The target is an MPN domain-containing protein from Sphingomonadaceae.

Target sequence: MIVAARDLAAVALRETLLGEPISLTGSAFRQYLASRLQGRREECVMVVFLTGEGLFIAEDIHVGTRQSTCELPLRRTVRRAFDLDARRLVLVHNHPSGDPTPSVEDVRSTRKFRQVMSALEFALDDHFIVARSGIFSMSDNGLI

Starting binder: SPIVYSPAQQALLDRAAEIGPEVYIGLREFIDVMIEDGVPDDELHRRAELLLARAERRARRRAQ

A model of the two together, with the target as the first chain:
């Protein structure tokens, strides 16, 4: 029941994003990210796939185990981005701790991910961290 | 155990490595996932060639 209700709310929020370029700073997009990732007990990484114009194509969620961090899904993302003919990507993950501040490793792994994707002509627009206390944008903070 | 690449796959990886480590890493991950998912070799090669060609064009643009 709780999962089904959350899924319906996420579908409704996603519907408000379709058909127009995603505003990464917009409240609708950030509410959507919160609807997908807030309250999860395990670290998850979501990848949002966009056209060159910023239109929503798809999203994938990768659920980590009980280990300390969920690795950025470079392997699956290259394949998926190619198959979808995506041009722009957004990374999103959560901190179950409630603190959205990125670790040094979060920033380092994001920069490596961006370097690989850029070499293959996929742009990483941002990496958001979702937590109970808020959402942190790496791009807004000059980290990528 | 490590994945064993066919000679054709290795040739693509060698071309990627000549461009740079980022292209090599990305193409290797692309090929590895397709092998694990059981993509037929002919289709795997075709897709890997297309991705590599895109990276080669980007590298040529940056060299100019």
């Amino acid at each position: 029941m709780i999962v089904a209700a959350r899924d319906l709310a996420a579908v409704a929020l996603r519907e408000t994003l379709l058909g127009e370029p995603i505003s990464l700073t917009g409240s609708a997009f950030r509410q959507y990210l919160a609807s997908r990732l807030q309250g999860r007990r395990e670290e998850c990484v979501m990848v949002v796939f966009l056209t060159g114009e910023g239109l929503f194509i798809a999203e994938d969620i990768h659920v980590g185990t009980r280990q300390s961090t969920c690795e950025l899904p470079l392997r699956r993302t290259v394949r998926r981005a190619f198959d979808l003919d995506a041009r722009r990507l957004v990374l999103v993950h959560n901190h179950p701790s409630g603190d959205p501040t990125p670790s040094v490793e979060d920033v380092r792994s994001t920069r490596k991910f961006r370097q690989v994707m850029s070499a293959l002509e996929f742009a990483l627009d941002d990496h958001f961290i979702v937590a109970r206390s808020g959402i942190f944008s790496m791009s807004d903070n000059g980290l990528i | 155990s490590p994945i064993v690449y066919s000679p054709a796959q290795q040739a693509l990886l060698d071309r990627a490595a000549e461009i740079g480590p980022e292209v090599y890493i990305g193409l290797r991950e692309f090929i590895d996932v397709m092998i694990e998912d059981g993509v037929p070799d002919d289709e795997l090669h075709r897709r890997a060639e297309l991705l590599l060609a895109r990276a080669e064009r980007r590298a040529r643009r940056r060299a100019q």

Every structure and every verdict below is a structure prediction model's opinion of the interface; none of it was measured in a lab.

### Trial 1: E29→F / L50→E / E56→D

These three swaps went into the starting binder, the first working design. The E29→F / L50→E / E56→D variant, modelled in complex with the target, was seemingly a much weaker binder, so the working design stayed as it was. In that design, the binder's E29 (helix 2) lay against the target's R75 and formed a salt bridge with it. L50 (helix 3) rested on the target's F82, while E56 had no steady contact. The model couldn't place the variant with confidence, so there are no new contacts to compare. Phenylalanine has no charge to offer R75, which may be part of the problem, but the three swaps can't be separated here.

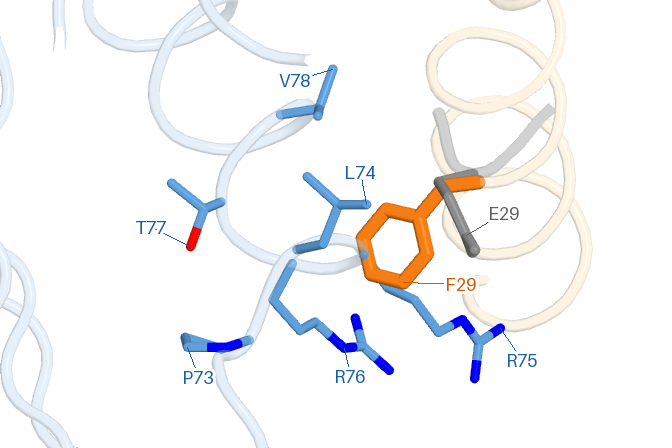
E29→F laid onto the earlier design's pose, near the target's L74, R75 and V78, with the old side chain gray, the new one orange and the target's residues blue. Each close-up shows one of several predicted models, with close polar atoms joined by dashes; the text follows the consensus of the predictions, so the two can differ.

### Trial 2: D32→F / M34→F / R54→F

As a variant of the working design, D32→F / M34→F / R54→F was predicted to be a far weaker binder of the target, and none of it was kept. The binder's D32 had only grazed the target's R75, and M34 sat against R79. R54 on helix 3 was busier: its side chain hydrogen-bonded to the backbone of the target's L120 and lay along E121 and F122, despite having the like-charged R87 nearby. Again the model gave no trustworthy placement. Phenylalanine at 54 can't replace arginine's positive charge beside E121, a plausible but unisolated cause.

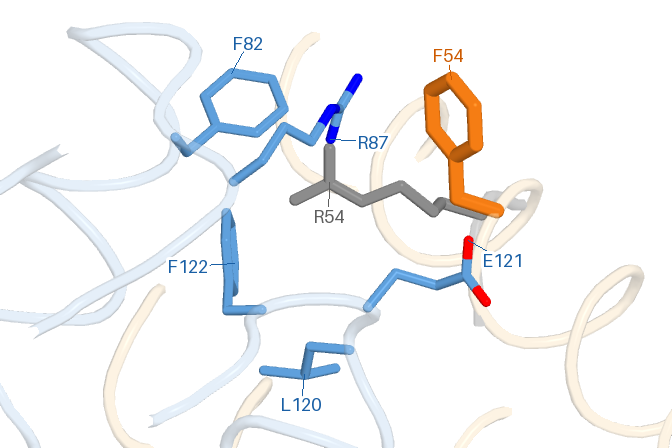
R54→F laid onto the earlier design's pose, with the target's F82, R87, L120, E121 and F122.

### Trial 3: E22→T / L50→Y / R61→N

The E22→T / L50→Y / R61→N variant's predicted grip on the target was much looser than before, and the working design didn't change. Before the swaps, the binder's E22 (helix 2) packed against the target's Q115 and V116, L50 covered F82, and R61 (helix 3) made a salt bridge with E121. The variant's own contacts are unknown, because its modelled position wasn't reliable. Asparagine is uncharged, so it can't keep R61's salt bridge; that may have hurt, though the other two swaps could matter as much.

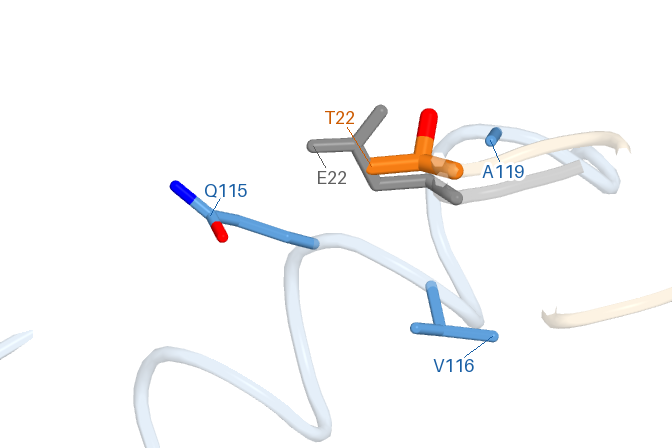
E22→T, with the target's Q115, V116 and A119.

### Trial 4: E22→D / E29→K / R54→E

The E22→D / E29→K / R54→E variant, modelled in complex with the target, was seemingly a much weaker binder, and it was dropped. The old E29 paired with the target's R75, and the old R54 lay beside E121. Two of these swaps reverse the charge at those places, setting lysine near an arginine and glutamate near another glutamate. Repulsion is a reasonable inference, but no dependable pose came back to show it. E22, which had packed on Q115 and V116, kept its charge but became shorter.

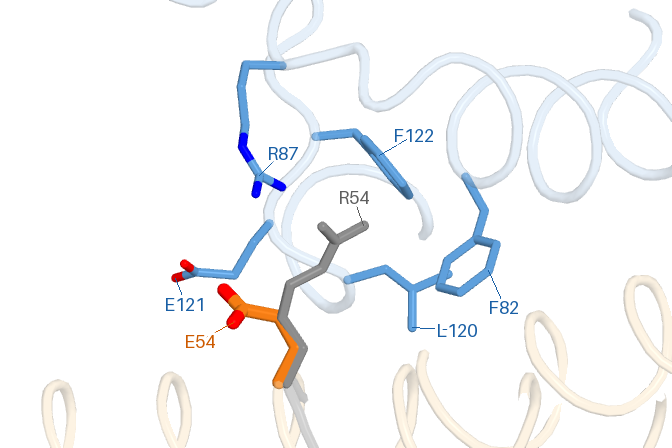
R54→E laid onto the earlier design's pose, with the target's F82, R87, L120, E121 and F122.

### Trial 5: E22→R

As a variant of the working design, E22→R was predicted to be a far weaker binder of the target, so E22 stayed. This one was a single swap, so the drop belongs to position 22. The binder's E22 had packed against the target's Q115 and V116, with no salt bridge seen. Arginine is larger and carries the opposite charge, but the old contacts don't say which of those matters, and the model offered no firm new ones.

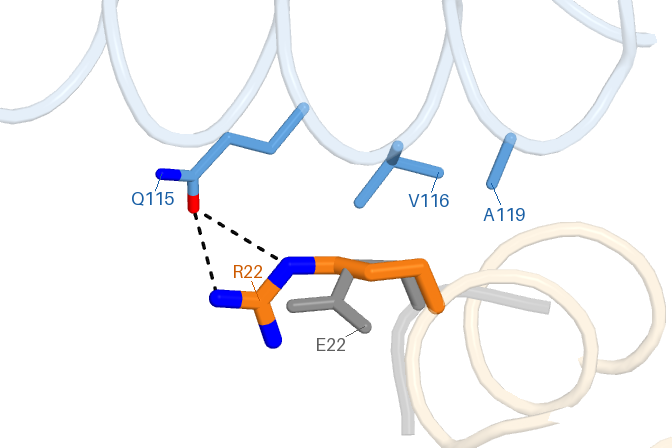
E22→R, with the target's Q115, V116 and A119.

### Trial 6: L50→I

The L50→I variant's predicted grip on the target was tighter than before, and the swap was carried forward. The contact itself looked the same: leucine had packed on the target's F82, and isoleucine did too. Both are greasy side chains of the same size, differently branched. A slightly better fit against the ring is possible, but the listed contacts don't explain the gain.

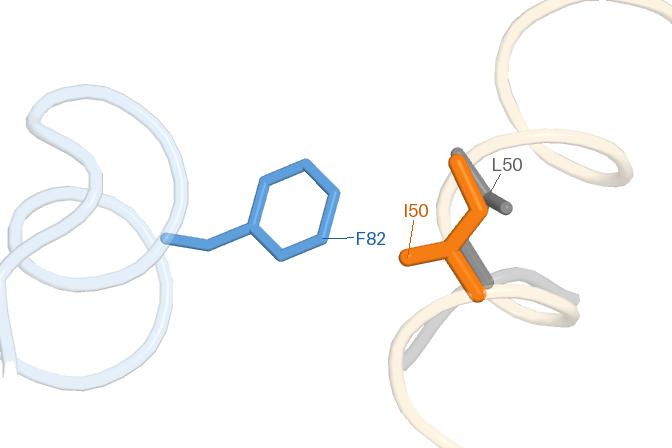
L50→I, with the target's F82.

### Trial 7: R54→H

The R54→H variant, modelled in complex with the target, was seemingly a much weaker binder, and the working design kept R54. Here the model did return a pose, but a different one. R54 had been close to the target's R87. In the new arrangement, H54 hydrogen-bonded to D99 and T101, including the backbone of T101, and packed on T101, P102 and S103. So a side chain can gain plenty of contacts while the design as a whole loses ground. Histidine is shorter than arginine and mostly uncharged, so it may not have held the original placement.

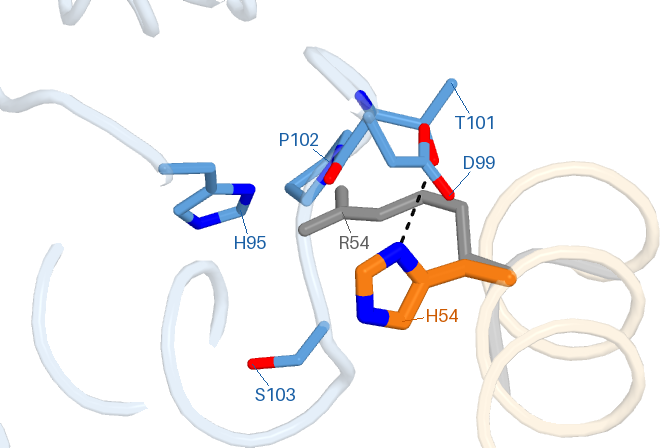
R54→H, with the old binder laid onto the new pose, near the target's H95, D99, T101, P102 and S103.

### Trial 8: D32→A / V33→A / M34→L

As a variant of the working design, D32→A / V33→A / M34→L was predicted to be a stronger binder of the target, and all three swaps were carried forward along with I50. The binder's D32 had barely met the target's R75; A32 packed on it properly. A33 kept V33's contacts with R75 and R79, and L34 kept M34's contact with R79. The unchanged E36 also gained packing on R75. Smaller side chains at 32 and 33 may let the helix sit more comfortably over R75, but the trial doesn't show which swap did the work.

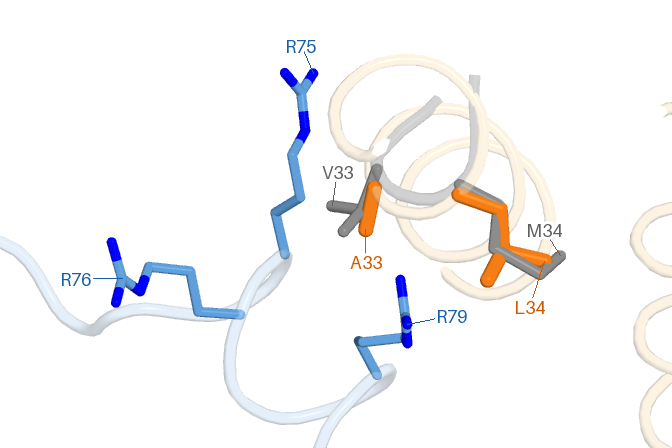
V33→A and M34→L, with the target's R75, R76 and R79.

### Trial 9: I25→L / F30→Y / R47→V

The I25→L / F30→Y / R47→V variant's predicted grip on the target was much looser than before, so the working design stood. Its I25 packed on the target's V116, F30 on V78, R79 and F82, and R47 on F82 while sitting near the like-charged R79. The variant had no reliable pose. Valine is much shorter than arginine and may not reach F82 from position 47, but nothing here isolates that swap.

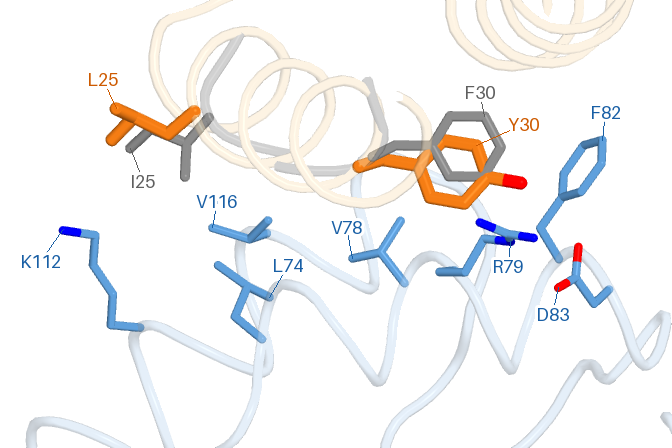
F30→Y and I25→L laid onto the earlier design's pose, with the target's L74, V78, R79, F82, D83, K112 and V116.

### Trial 10: F30→V

The F30→V variant, modelled in complex with the target, was seemingly a much weaker binder, and F30 was retained. Phenylalanine had touched the target's V78, R79 and F82; valine held on to V78 alone. Elsewhere, E36 lost its packing on R75 and L51 lost L120, while R47 gained a salt bridge with D83. That gain evidently didn't compensate. The likely reason is size: valine is too small to cover what the aromatic ring covered.

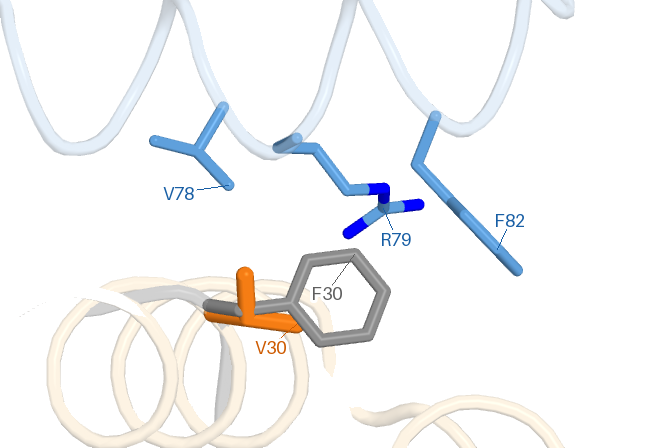
F30→V, with the target's V78, R79 and F82.

### Trial 11: E29→F

As a variant of the working design, E29→F was predicted to be a weaker binder of the target, and E29 stayed. F29 still packed on the target's L74 and R75, just as glutamate had, but the salt bridge with R75 was gone. The binder's A32, A33 and E36 also lost their packing on R75. With this swap on its own, the missing negative charge is the natural suspect.

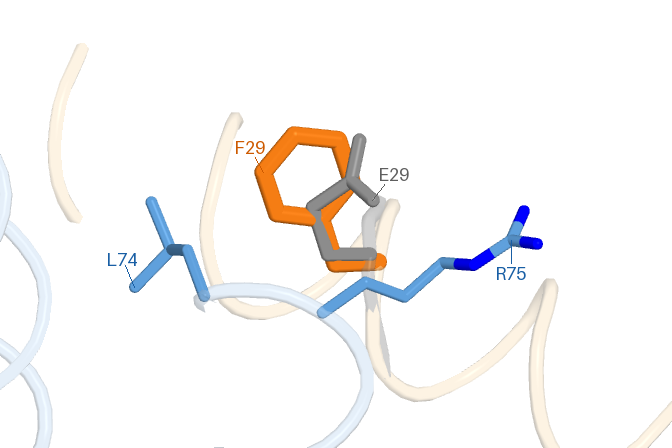
E29→F, with the target's L74 and R75.

### Trial 12: V23→T

The V23→T variant's predicted grip on the target was about as tight as before, and the swap was not adopted. Both valine and threonine only skimmed the target's A119 and L120. With so light a contact, a similar-sized but more polar side chain probably had little to gain or lose.

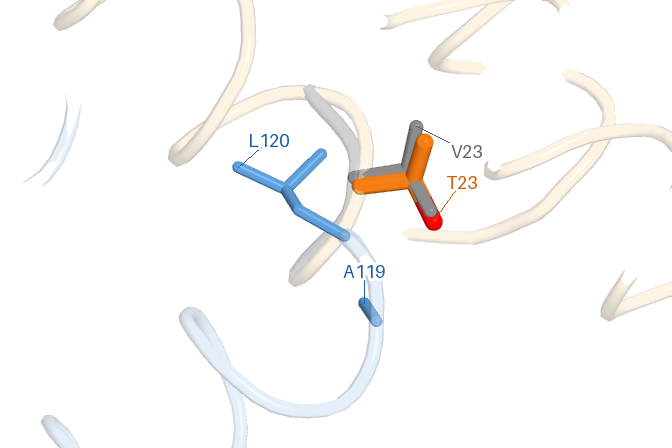
V23→T, with the target's A119 and L120.

### Trial 13: F30→Y / A55→L / R58→F

The F30→Y / A55→L / R58→F variant, modelled in complex with the target, was seemingly a weaker binder, and the working design was left alone. Y30 kept F30's contacts with the target's V78, R79 and F82, and L55 packed on L120, which A55 had only brushed. R58 changed most. It had hydrogen-bonded through its side chain to the backbone of S118, packed on S118, A119 and E121, and paired with E121; F58 kept only the packing on E121. A33 and E36 also came off R75, and R47 off F82. Losing arginine's polar contacts at 58 is a likely cost, though not a proven one in a triple swap.

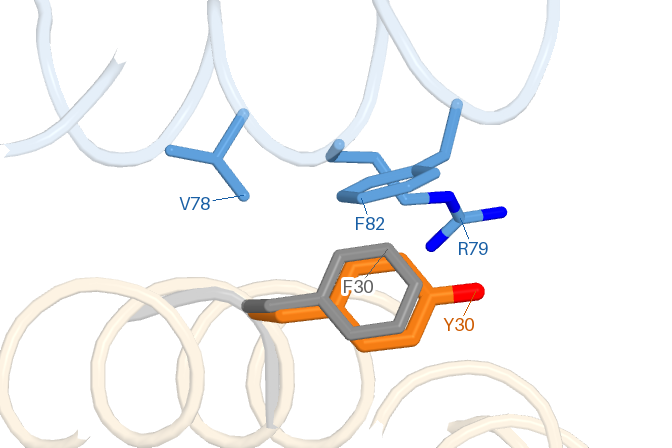
F30→Y, with the target's V78, R79 and F82.

### Trial 14: E36→D

As a variant of the working design, E36→D was predicted to be about equally effective as a binder of the target, and E36 was kept. Aspartate held the salt bridge with the target's R75 but lost the packing on it, as might be expected from the same charge on a shorter side chain. R58's salt bridge with E121 also disappeared, without a visible penalty overall.

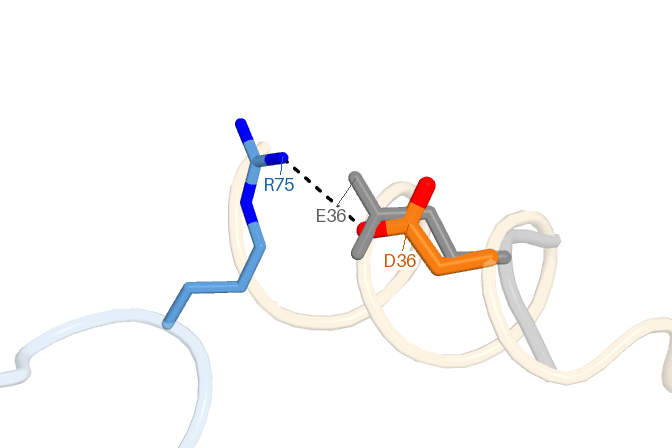
E36→D, with the target's R75.

### Trial 15: V23→A / I50→K / R54→K

The V23→A / I50→K / R54→K variant's predicted grip on the target was about the same as before, and none of the swaps was adopted. A23 skimmed the target's A119 and L120 as V23 had, and K50 still packed on F82. K54 kept its packing on E121 but lost F122 and the hydrogen bonds to the backbone of L120 and E121. R58's salt bridge with E121 went too. Lysine's positive charge beside E121 may have softened the loss at 54, but offsetting effects among the three can't be ruled out.

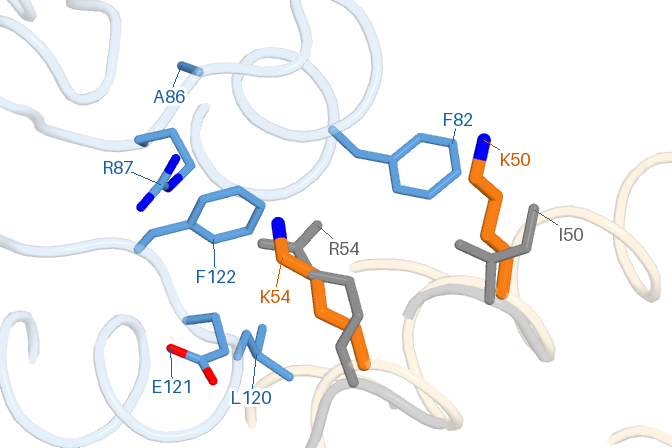
R54→K and I50→K, with the target's F82, A86, R87, L120, E121 and F122.

### Trial 16: E29→D / L34→F / D37→E

The E29→D / L34→F / D37→E variant, modelled in complex with the target, was seemingly a much weaker binder, and the working design held. Yet most local contacts survived. D29 kept its packing and salt bridge with the target's R75, losing only L74; F34 still packed on R79; E37 kept its salt bridge with R79 and added packing. E36 lost its packing on R75, and R47 moved away from R79. Those changes don't account for so large a drop.

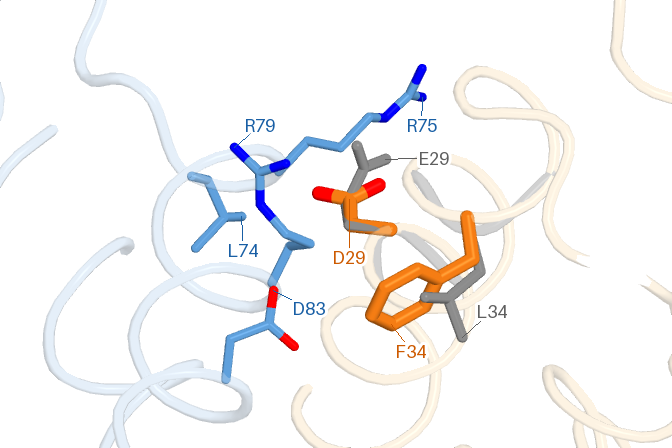
E29→D and L34→F, with the target's L74, R75, R79 and D83.

### Where it ended up

The best design overall was the one from trial 8, carrying L50→I, D32→A, V33→A and M34→L. It was predicted to be a far stronger binder than the starting design.

Final binder: SPIVYSPAQQALLDRAAEIGPEVYIGLREFIAALIEDGVPDDELHRRAEILLARAERRARRRAQ

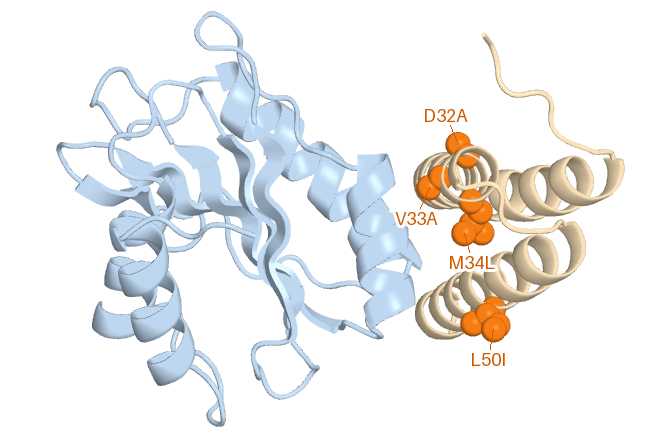
The whole final complex, with the target pale blue, the binder pale orange, and the side chains that differ from the start shown as orange spheres.

### What this target wants from a binder

The predictions favor a helix that meets the target's arginines with negative charge. Keep glutamate at 29, facing R75: phenylalanine alone was worse there, and lysine and aspartate appeared only in losing combinations. At 36, either acid looked acceptable. D37 pairs with R79, but its one replacement was never tested alone.

Keep phenylalanine at 30, over V78, R79 and F82. Valine was clearly too little, and tyrosine remains unresolved because it always came with other swaps. Near R75 and R79, small residues at 32 and 33 with leucine at 34 did well as a set. Position 50 needs to cover F82: isoleucine beat leucine, and lysine was tolerated in company.

On helix 3, favor a long, positive side chain at 54, near E121. Arginine is the safest choice, lysine may do, and histidine shifted the whole pose. R58 and R61 also pair with E121, so replacing them with uncharged residues looks risky, though neither was isolated. Leave E22 alone, since arginine there was heavily penalized. Position 23 barely matters.

Above all, avoid putting positive charge at 29 or negative charge at 54, and don't judge a swap by its own contacts alone.